# A nanobody against a Nocardioides acylphosphatase

The target is an acylphosphatase from an unclassified Nocardioides.

Target sequence: MSRAVEVKVSGEVQGVSFRWYAAQEAVRLELVGWIRNEPDGSVLGHFEGPTDAVEQMLAWCRDGSPSAHVSALAVRDVPLTDASDFRVDH

Starting nanobody, numbered sequentially along the chain: QVQLQESGGGLVQAGGSLRLSCAKSGRFLSLRAMGWFRQAPGKEREFVAAITWSGGSTNYADSVKGRFTILRDKGMNTAYLQMNSLEPEDTAVYYCAANAIFDDYLGPFPFWGQGTQVTVSS

Here is the predicted structure of the unmutated complex.
Amino acid sequence: MSRAVEVKVSGEVQGVSFRWYAAQEAVRLELVGWIRNEPDGSVLGHFEGPTDAVEQMLAWCRDGSPSAHVSALAVRDVPLTDASDFRVDH
Amino acid sequence: QVQLQESGGGLVQAGGSLRLSCAKSGRFLSLRAMGWFRQAPGKEREFVAAITWSGGSTNYADSVKGRFTILRDKGMNTAYLQMNSLEPEDTAVYYCAANAIFDDYLGPFPFWGQGTQVTVSS
């Protein structure tokens, strides 16, 4: 069973390799989608795949990269896209 | 979860050949690239060869150009390293690596196999 989410990660989350570590975790969990830095200092991600893998990814995002300080996650379900890869946007 | 399994290592005489294989397991996520690295005792791990998954573009360390060929089978998610004209200096543990993260440039490979020993005797 598949699920797609968009996640806004707030806190000290830019300049701490968040996107790199998140991409590694997403691919490890065999998720597809994308992640990017937002102008407001947050990180926005789209994670799509099996429901249990998406839930594990969300749990990862609460802690973030080793140097990150995550203060909030805003999660919304979004339509599946049938993407086939995981991309880091700049 | 992504796992990489190497095979094909072993003992071979100088001048001989071996073919290494590396299969990616797990769900079929689009790969970006696969590659081979090696580490001899007491030395740092070094790049050997890589191949991009979509375009099939190859890159080789200078020390192996003309002797080693990297190939891929997209359907089986498998990369191969054909090693010809082997020399004792090629003796090392050979590691498969894979990248499935699409970024502006090819960064460090995040996924690694366990390694397979290649020993070239004189």

Every structure and outcome here is computed, with no binding measurement behind it.

## CDR3 and CDR1 on the target's strand and helix

We begin with F102M. In the binder's CDR3, Phe102 lies against the target's Asp85, Phe86 and Arg87, and its backbone hydrogen-bonds to those of Phe86 and Val88. Predicted binding is sharply reduced relative to the starting design, our reference. No reliable complex emerges, perhaps because flexible methionine cannot replace a flat ring.

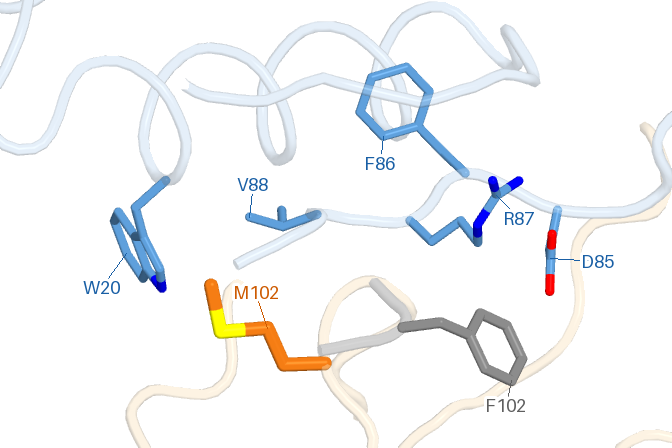
F102M beside the target's Asp85, Phe86, Arg87 and Val88, with the old side chain gray, the new one orange and target residues blue. In every panel, a dashed line is a polar contact in that particular model; a bond that most other predictions lack is treated as absent in the text.

Next come F28Y and L29I in CDR1, where Phe28 grazes the target's Glu30 and Leu29 rests on its Val27. The pair is predicted to be very damaging. The binder's placement becomes uncertain, and we cannot separate the added hydroxyl from the altered branching.

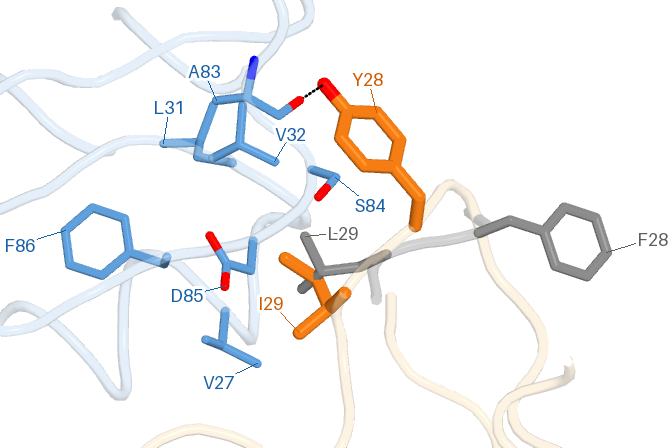
F28Y and L29I near the target's Val27, Val32, Ser84 and Asp85.

P108K and P110I replace two CDR3 prolines, the first brushing the target's Trp20 and the second contacting its Gln24. This mutant is expected to enhance affinity and becomes the reference. Both new side chains lie against Trp20, and the binder's Tyr105 gains contact with the target's His90. Covering the tryptophan with hydrocarbon plausibly helps, though neither substitution can claim the credit alone.

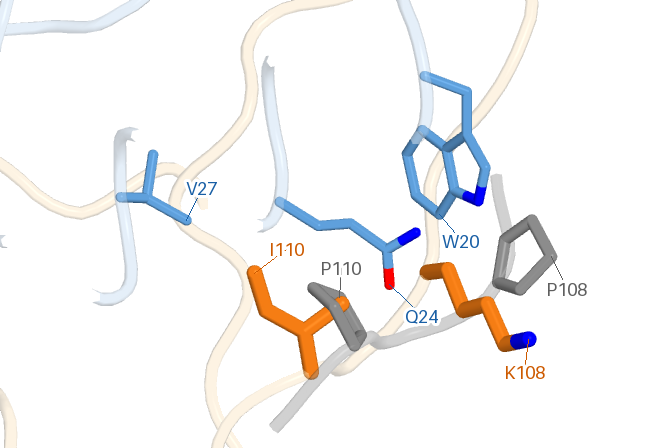
P108K and P110I with the target's Trp20, Gln24 and Val27.

Now consider D103K with F111I. In CDR3, Asp103 touches the target's Val88 and hydrogen-bonds to His90, while Phe111 covers the target's Val27 and Arg28. Predicted binding falls steeply. The model finds no convincing arrangement, and either the charge reversal or the lost ring could be responsible.

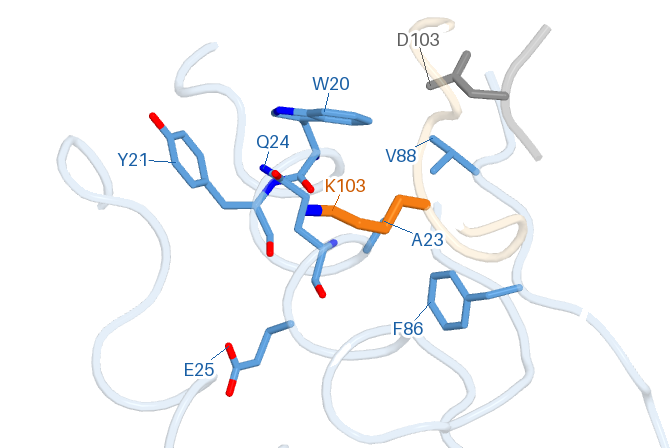
D103K, overlaid on the earlier design's pose, with target residues including Trp20, Phe86 and Val88.

A100S and I110L alter the binder's contacts with the target's Val27 and Trp20, respectively. Together they are predicted to be highly harmful. No dependable structure results; a hydroxyl beside valine may be unwelcome, or leucine may fit differently from isoleucine.

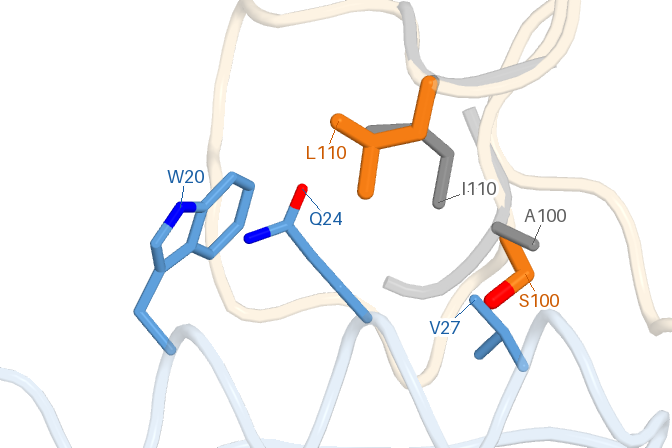
A100S and I110L, overlaid on the earlier design's pose, with the target's Trp20, Gln24 and Val27.

The following mutant combines L29S with F102Y. Leu29 now touches the target's Val27 and Asp85, and Phe102 still sits along residues 85 to 88. This combination is far inferior by the score. Its binding mode is unresolved, and both substitutions add polarity at sites that may prefer hydrocarbon.

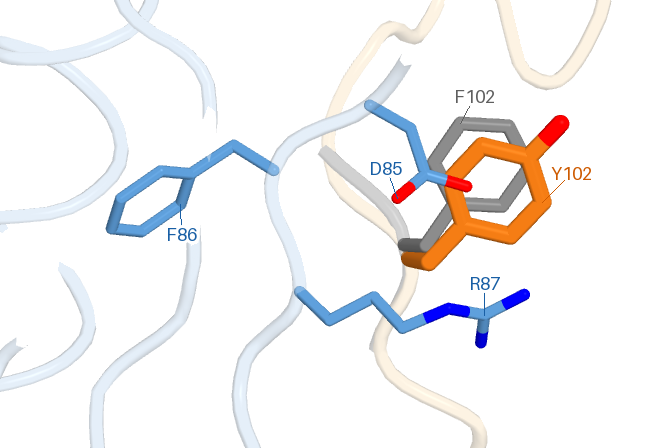
F102Y, from the double mutant, with the target's Asp85, Phe86 and Arg87.

## Individual side chains in the two loops

Take F28Y by itself, in a reference where Phe28 leans on the target's Gly49 and Pro50. The substitution is predicted to be advantageous, and we carry it forward. Tyr28 only skims the target's Ser2, Glu30, Val32 and Ser84, so contacts do not explain the gain. The earlier CDR1 pair may have suffered from L29I, although its background also differed.

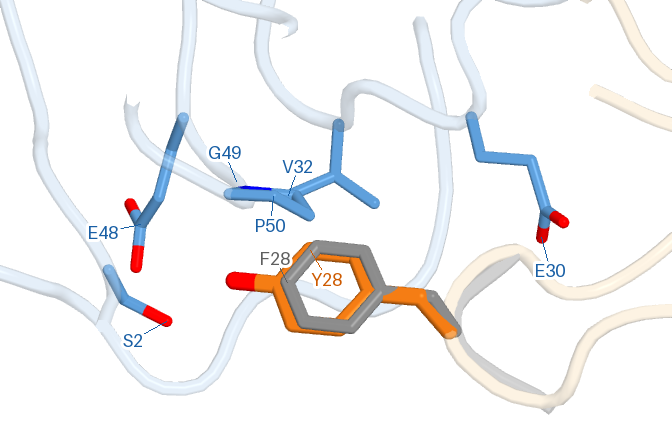
F28Y among the target's Ser2, Glu30, Val32, Gly49 and Pro50.

F102Y alone adds a hydroxyl to the ring lying on the target's Asp85, Phe86 and Arg87. It is expected to reduce affinity greatly. Tyr102 keeps the backbone hydrogen bonds and touches Asp85 and Arg87, but no longer nestles against Phe86. The hydroxyl may shift the ring out of a close fit.

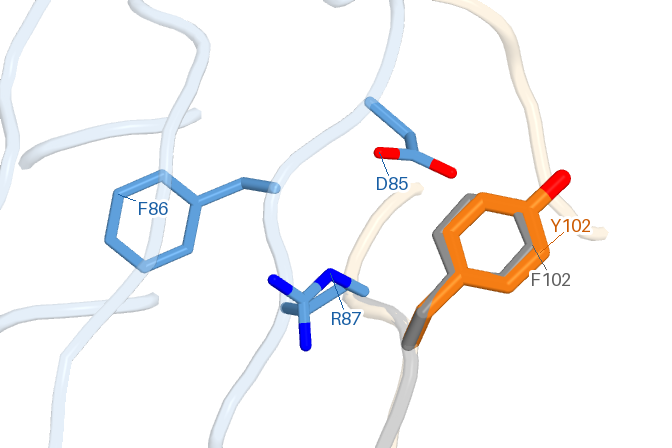
F102Y with the target's Asp85, Phe86 and Arg87.

Next door, D103Y replaces the aspartate that meets the target's Val88 and hydrogen-bonds to His90. The prediction is that this is severely damaging. The complex cannot be modelled with confidence, suggesting that a bulky ring is a poor substitute for a short carboxylate here.

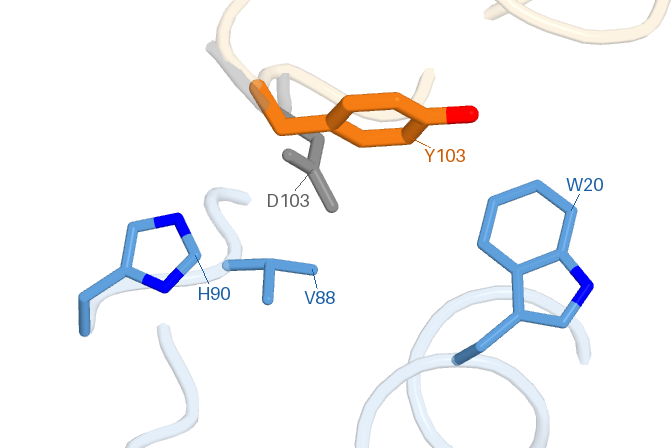
D103Y with the target's Trp20, Val88 and His90.

In CDR1, S30G removes a side chain that touches the target's Ser84 and hydrogen-bonds to its backbone. Predicted binding is much reduced. The bond between the two backbones survives, but the side-chain bond goes, Leu29 leaves the target's Val27 and Asp85, and framework Val2 leaves its Glu30. Although Tyr28 picks up Val27 and Glu30, the loop appears to have lost an anchor.

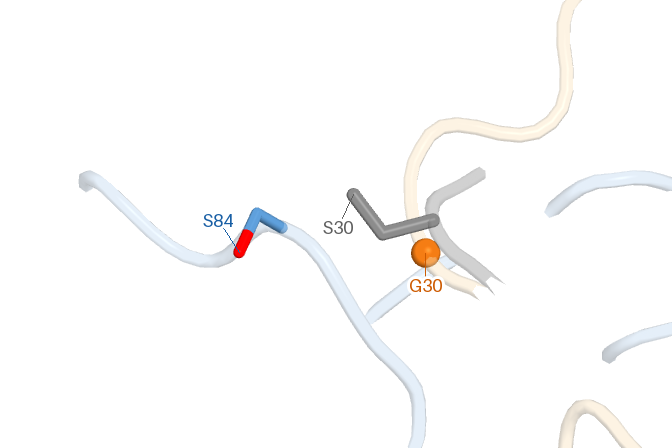
S30G opposite the target's Ser84.

L29P changes the neighboring leucine, which touches the target's Val27 and Asp85. Here predicted binding is greatly improved, giving us a new reference. Pro29 meets Val27 and the target's Glu30, Tyr28 settles against Ser84, and the binder's Val2 forms a backbone hydrogen bond with Arg28, while Ser30 loses some packing on Ser84. Proline restricts backbone rotation, so it may hold CDR1 in a shape that suits this surface.

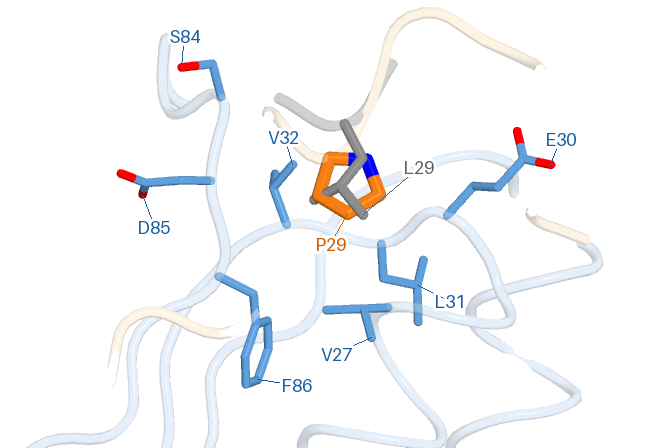
L29P with target residues including Val27, Glu30, Ser84 and Asp85.

## Around the target's Glu30, His90 and Arg28

We turn to G26H with D103T. The binder's Gly26 is in faint contact with the target's Glu30, and Asp103 holds Val88 and His90 as before. The mutant is predicted to be strongly harmful. His26 hydrogen-bonds to Glu30, but Thr103 merely grazes Val88, and the binder's Asp104 takes over the bond to His90. Tyr105 also leaves His90, and Lys108 leaves Trp20. A disturbed CDR3 is the likelier cause, though G26H is never tested alone.

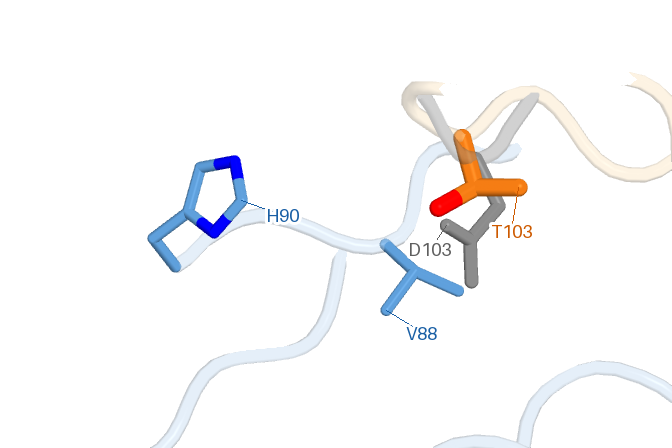
D103T, from the double mutant, with the target's Val88 and His90.

P29L with I110L restores leucine where proline touches the target's Val27 and Glu30, and replaces the isoleucine on its Trp20. We expect a large loss of affinity from the calculation. Leu29 returns to Val27 and Asp85, and Leu110 meets Gln24 instead of Trp20. The binder's Gln1 and Val2 lose their contacts with Arg28, and Tyr28 comes off Ser84. Undoing the proline probably accounts for much of this, leaving the share of I110L unclear.

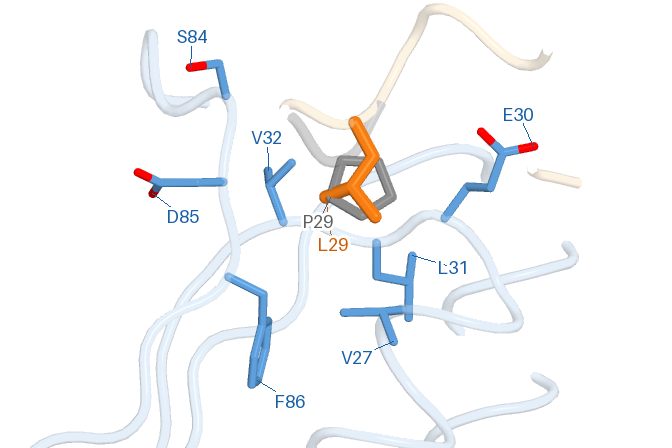
P29L, from the double mutant, with the target's Val27, Glu30, Ser84 and Asp85.

F111L exchanges the ring spanning the target's Val27 and Arg28 for a smaller hydrophobic group. By the score, this mutant is inferior. Leu111 reaches only Val27. The binder's Val2 and Ile110 make new contacts with Arg28 and Val27, respectively, but Ile101 slips off Val27 and Phe102 off Phe86. A broad aromatic face seems better able to cover both helix residues.

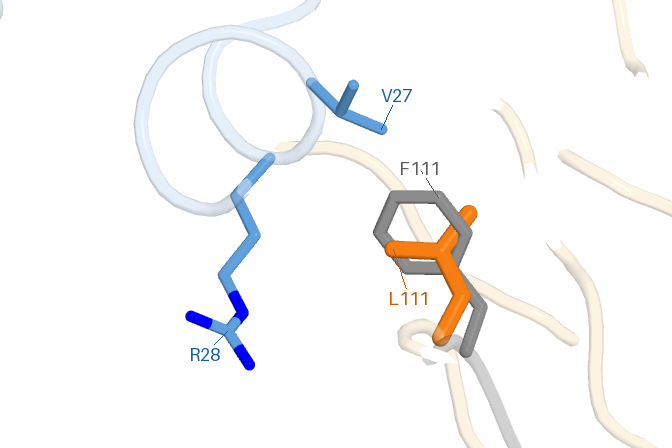
F111L against the target's Val27 and Arg28.

## The target's strand, helix and Ser84 loop

F102W enlarges the ring that rests on the target's Asp85, Phe86 and Arg87. Predicted binding is reduced, though less drastically than with methionine or tyrosine. Trp102 retains the same partners and backbone hydrogen bonds, so the contacts offer no explanation; the larger ring may simply fit less comfortably.

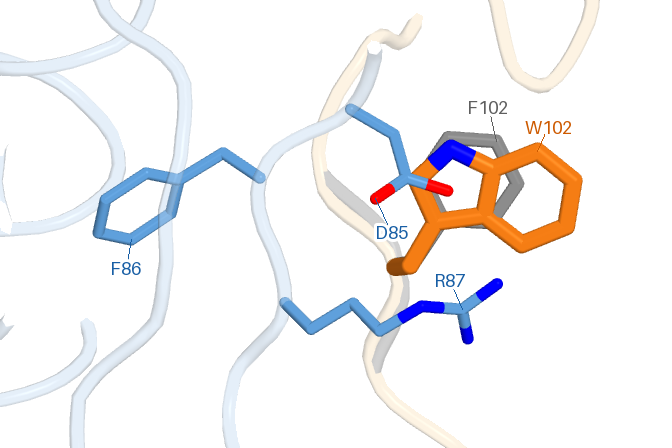
F102W with the target's Asp85, Phe86 and Arg87.

Now pair I101L with D103Y. The binder's Ile101 sits among Trp20, Ala23, Gln24 and Val27 on the target helix, and Asp103 bonds to His90. These substitutions are predicted to be very damaging. No trustworthy complex is obtained, but D103Y has already had that effect alone, so we learn little about leucine at 101.

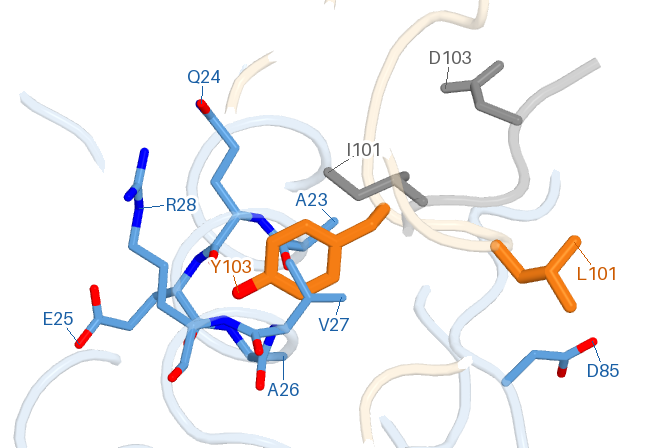
I101L and D103Y, overlaid on the earlier design's pose, with target residues including Ala23, Gln24, Val27 and Asp85.

F102R and I110E put charges in place of the phenylalanine along the target's strand and the isoleucine on its Trp20. The pair is expected to reduce affinity substantially. Arg102 keeps its backbone bonds and forms a salt bridge with Asp85, but also approaches the like-charged Arg87. Glu110 only brushes Gln24 and Val27, while the binder's Ala100 loses Val27 and Ser30 loses a hydrogen bond to Ser84. Repulsion and lost hydrophobic contact probably outweigh the salt bridge.

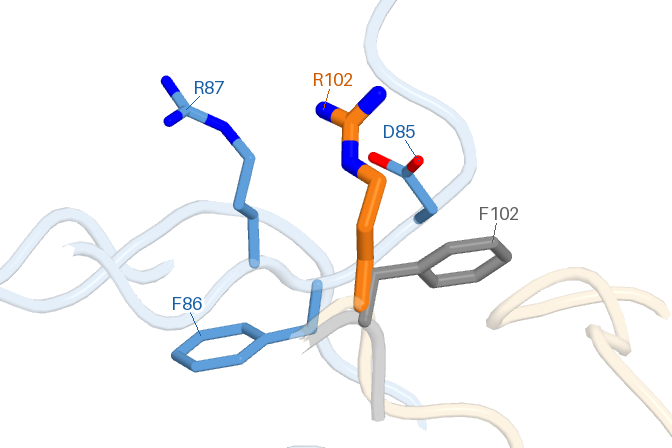
F102R, from the double mutant, with the target's Asp85, Phe86 and Arg87.

With F111P, proline replaces the phenylalanine over the target's Val27 and Arg28. Predicted binding drops markedly. The binder has no well-defined position, possibly because proline both removes the aromatic surface and constrains the base of CDR3.

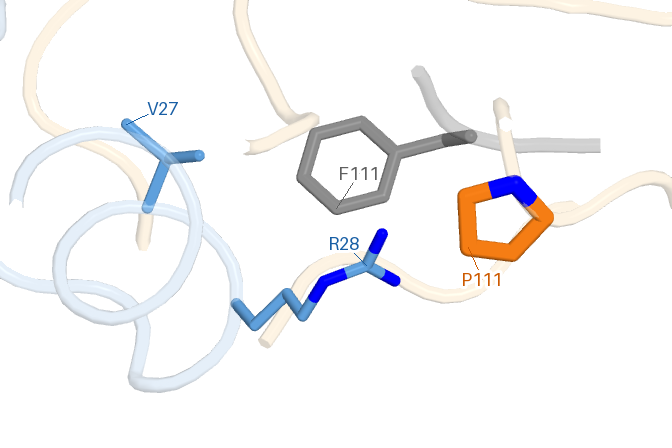
F111P, overlaid on the earlier design's pose, with the target's Val27 and Arg28.

S30F replaces a serine that now hydrogen-bonds to both the backbone and side chain of the target's Ser84 and touches Asp85. This substitution is predicted to be highly harmful. Phe30 lies against Ser84 and keeps the bond between backbones, but has no hydroxyl to offer. As with glycine, the missing side-chain hydrogen bonding is the likely cost.

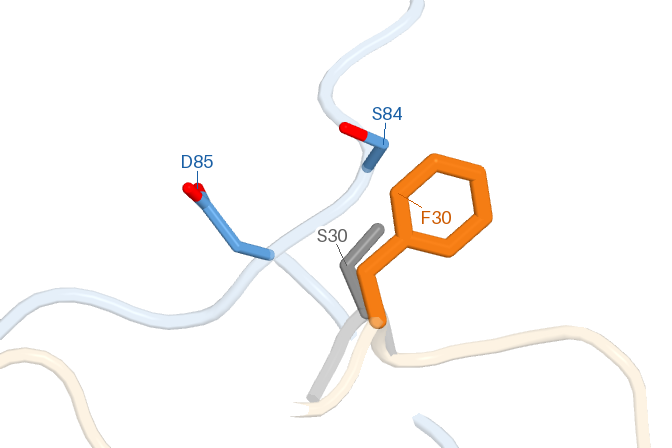
S30F with the target's Ser84 and Asp85.

## The assembled interface

The best design is the L29P mutant, which also carries F28Y, P108K and P110I. Its predicted binding is far better than that of the starting nanobody, and its interface is modelled with confidence.

Final sequence: QVQLQESGGGLVQAGGSLRLSCAKSGRYPSLRAMGWFRQAPGKEREFVAAITWSGGSTNYADSVKGRFTILRDKGMNTAYLQMNSLEPEDTAVYYCAANAIFDDYLGKFIFWGQGTQVTVSS

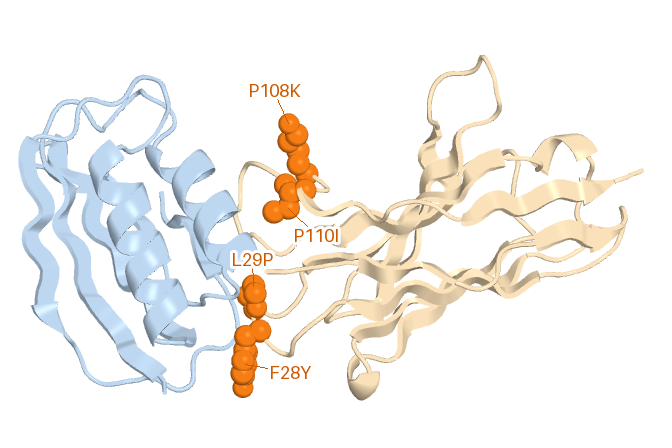
The final complex, with the target pale blue, the binder pale orange and side chains that differ from the start as orange spheres.

So what does this target want? Along its strand, the predictions favor backbone pairing from binder position 102, with phenylalanine preferred over methionine, tyrosine or tryptophan. Beside it, they favor aspartate at 103 to hydrogen-bond with the target's His90, which the binder's Tyr105 also touches.

On the target helix, they favor hydrocarbon: the binder's Ala100 and Ile101 around Val27, an aromatic ring at 111 across Val27 and Arg28, and Lys108 with Ile110 against Trp20. The evidence for 100, 101, 108 and 110 comes only from paired substitutions, so their individual preferences remain uncertain.

In CDR1, the predictions favor tyrosine at 28, proline at 29 and a small hydroxyl-bearing side chain at 30 facing the target's Ser84. They argue against stripping that hydroxyl, shrinking the ring at 111, putting a bulky ring at 103, or trading hydrophobic contacts for charges, even where a salt bridge is on offer.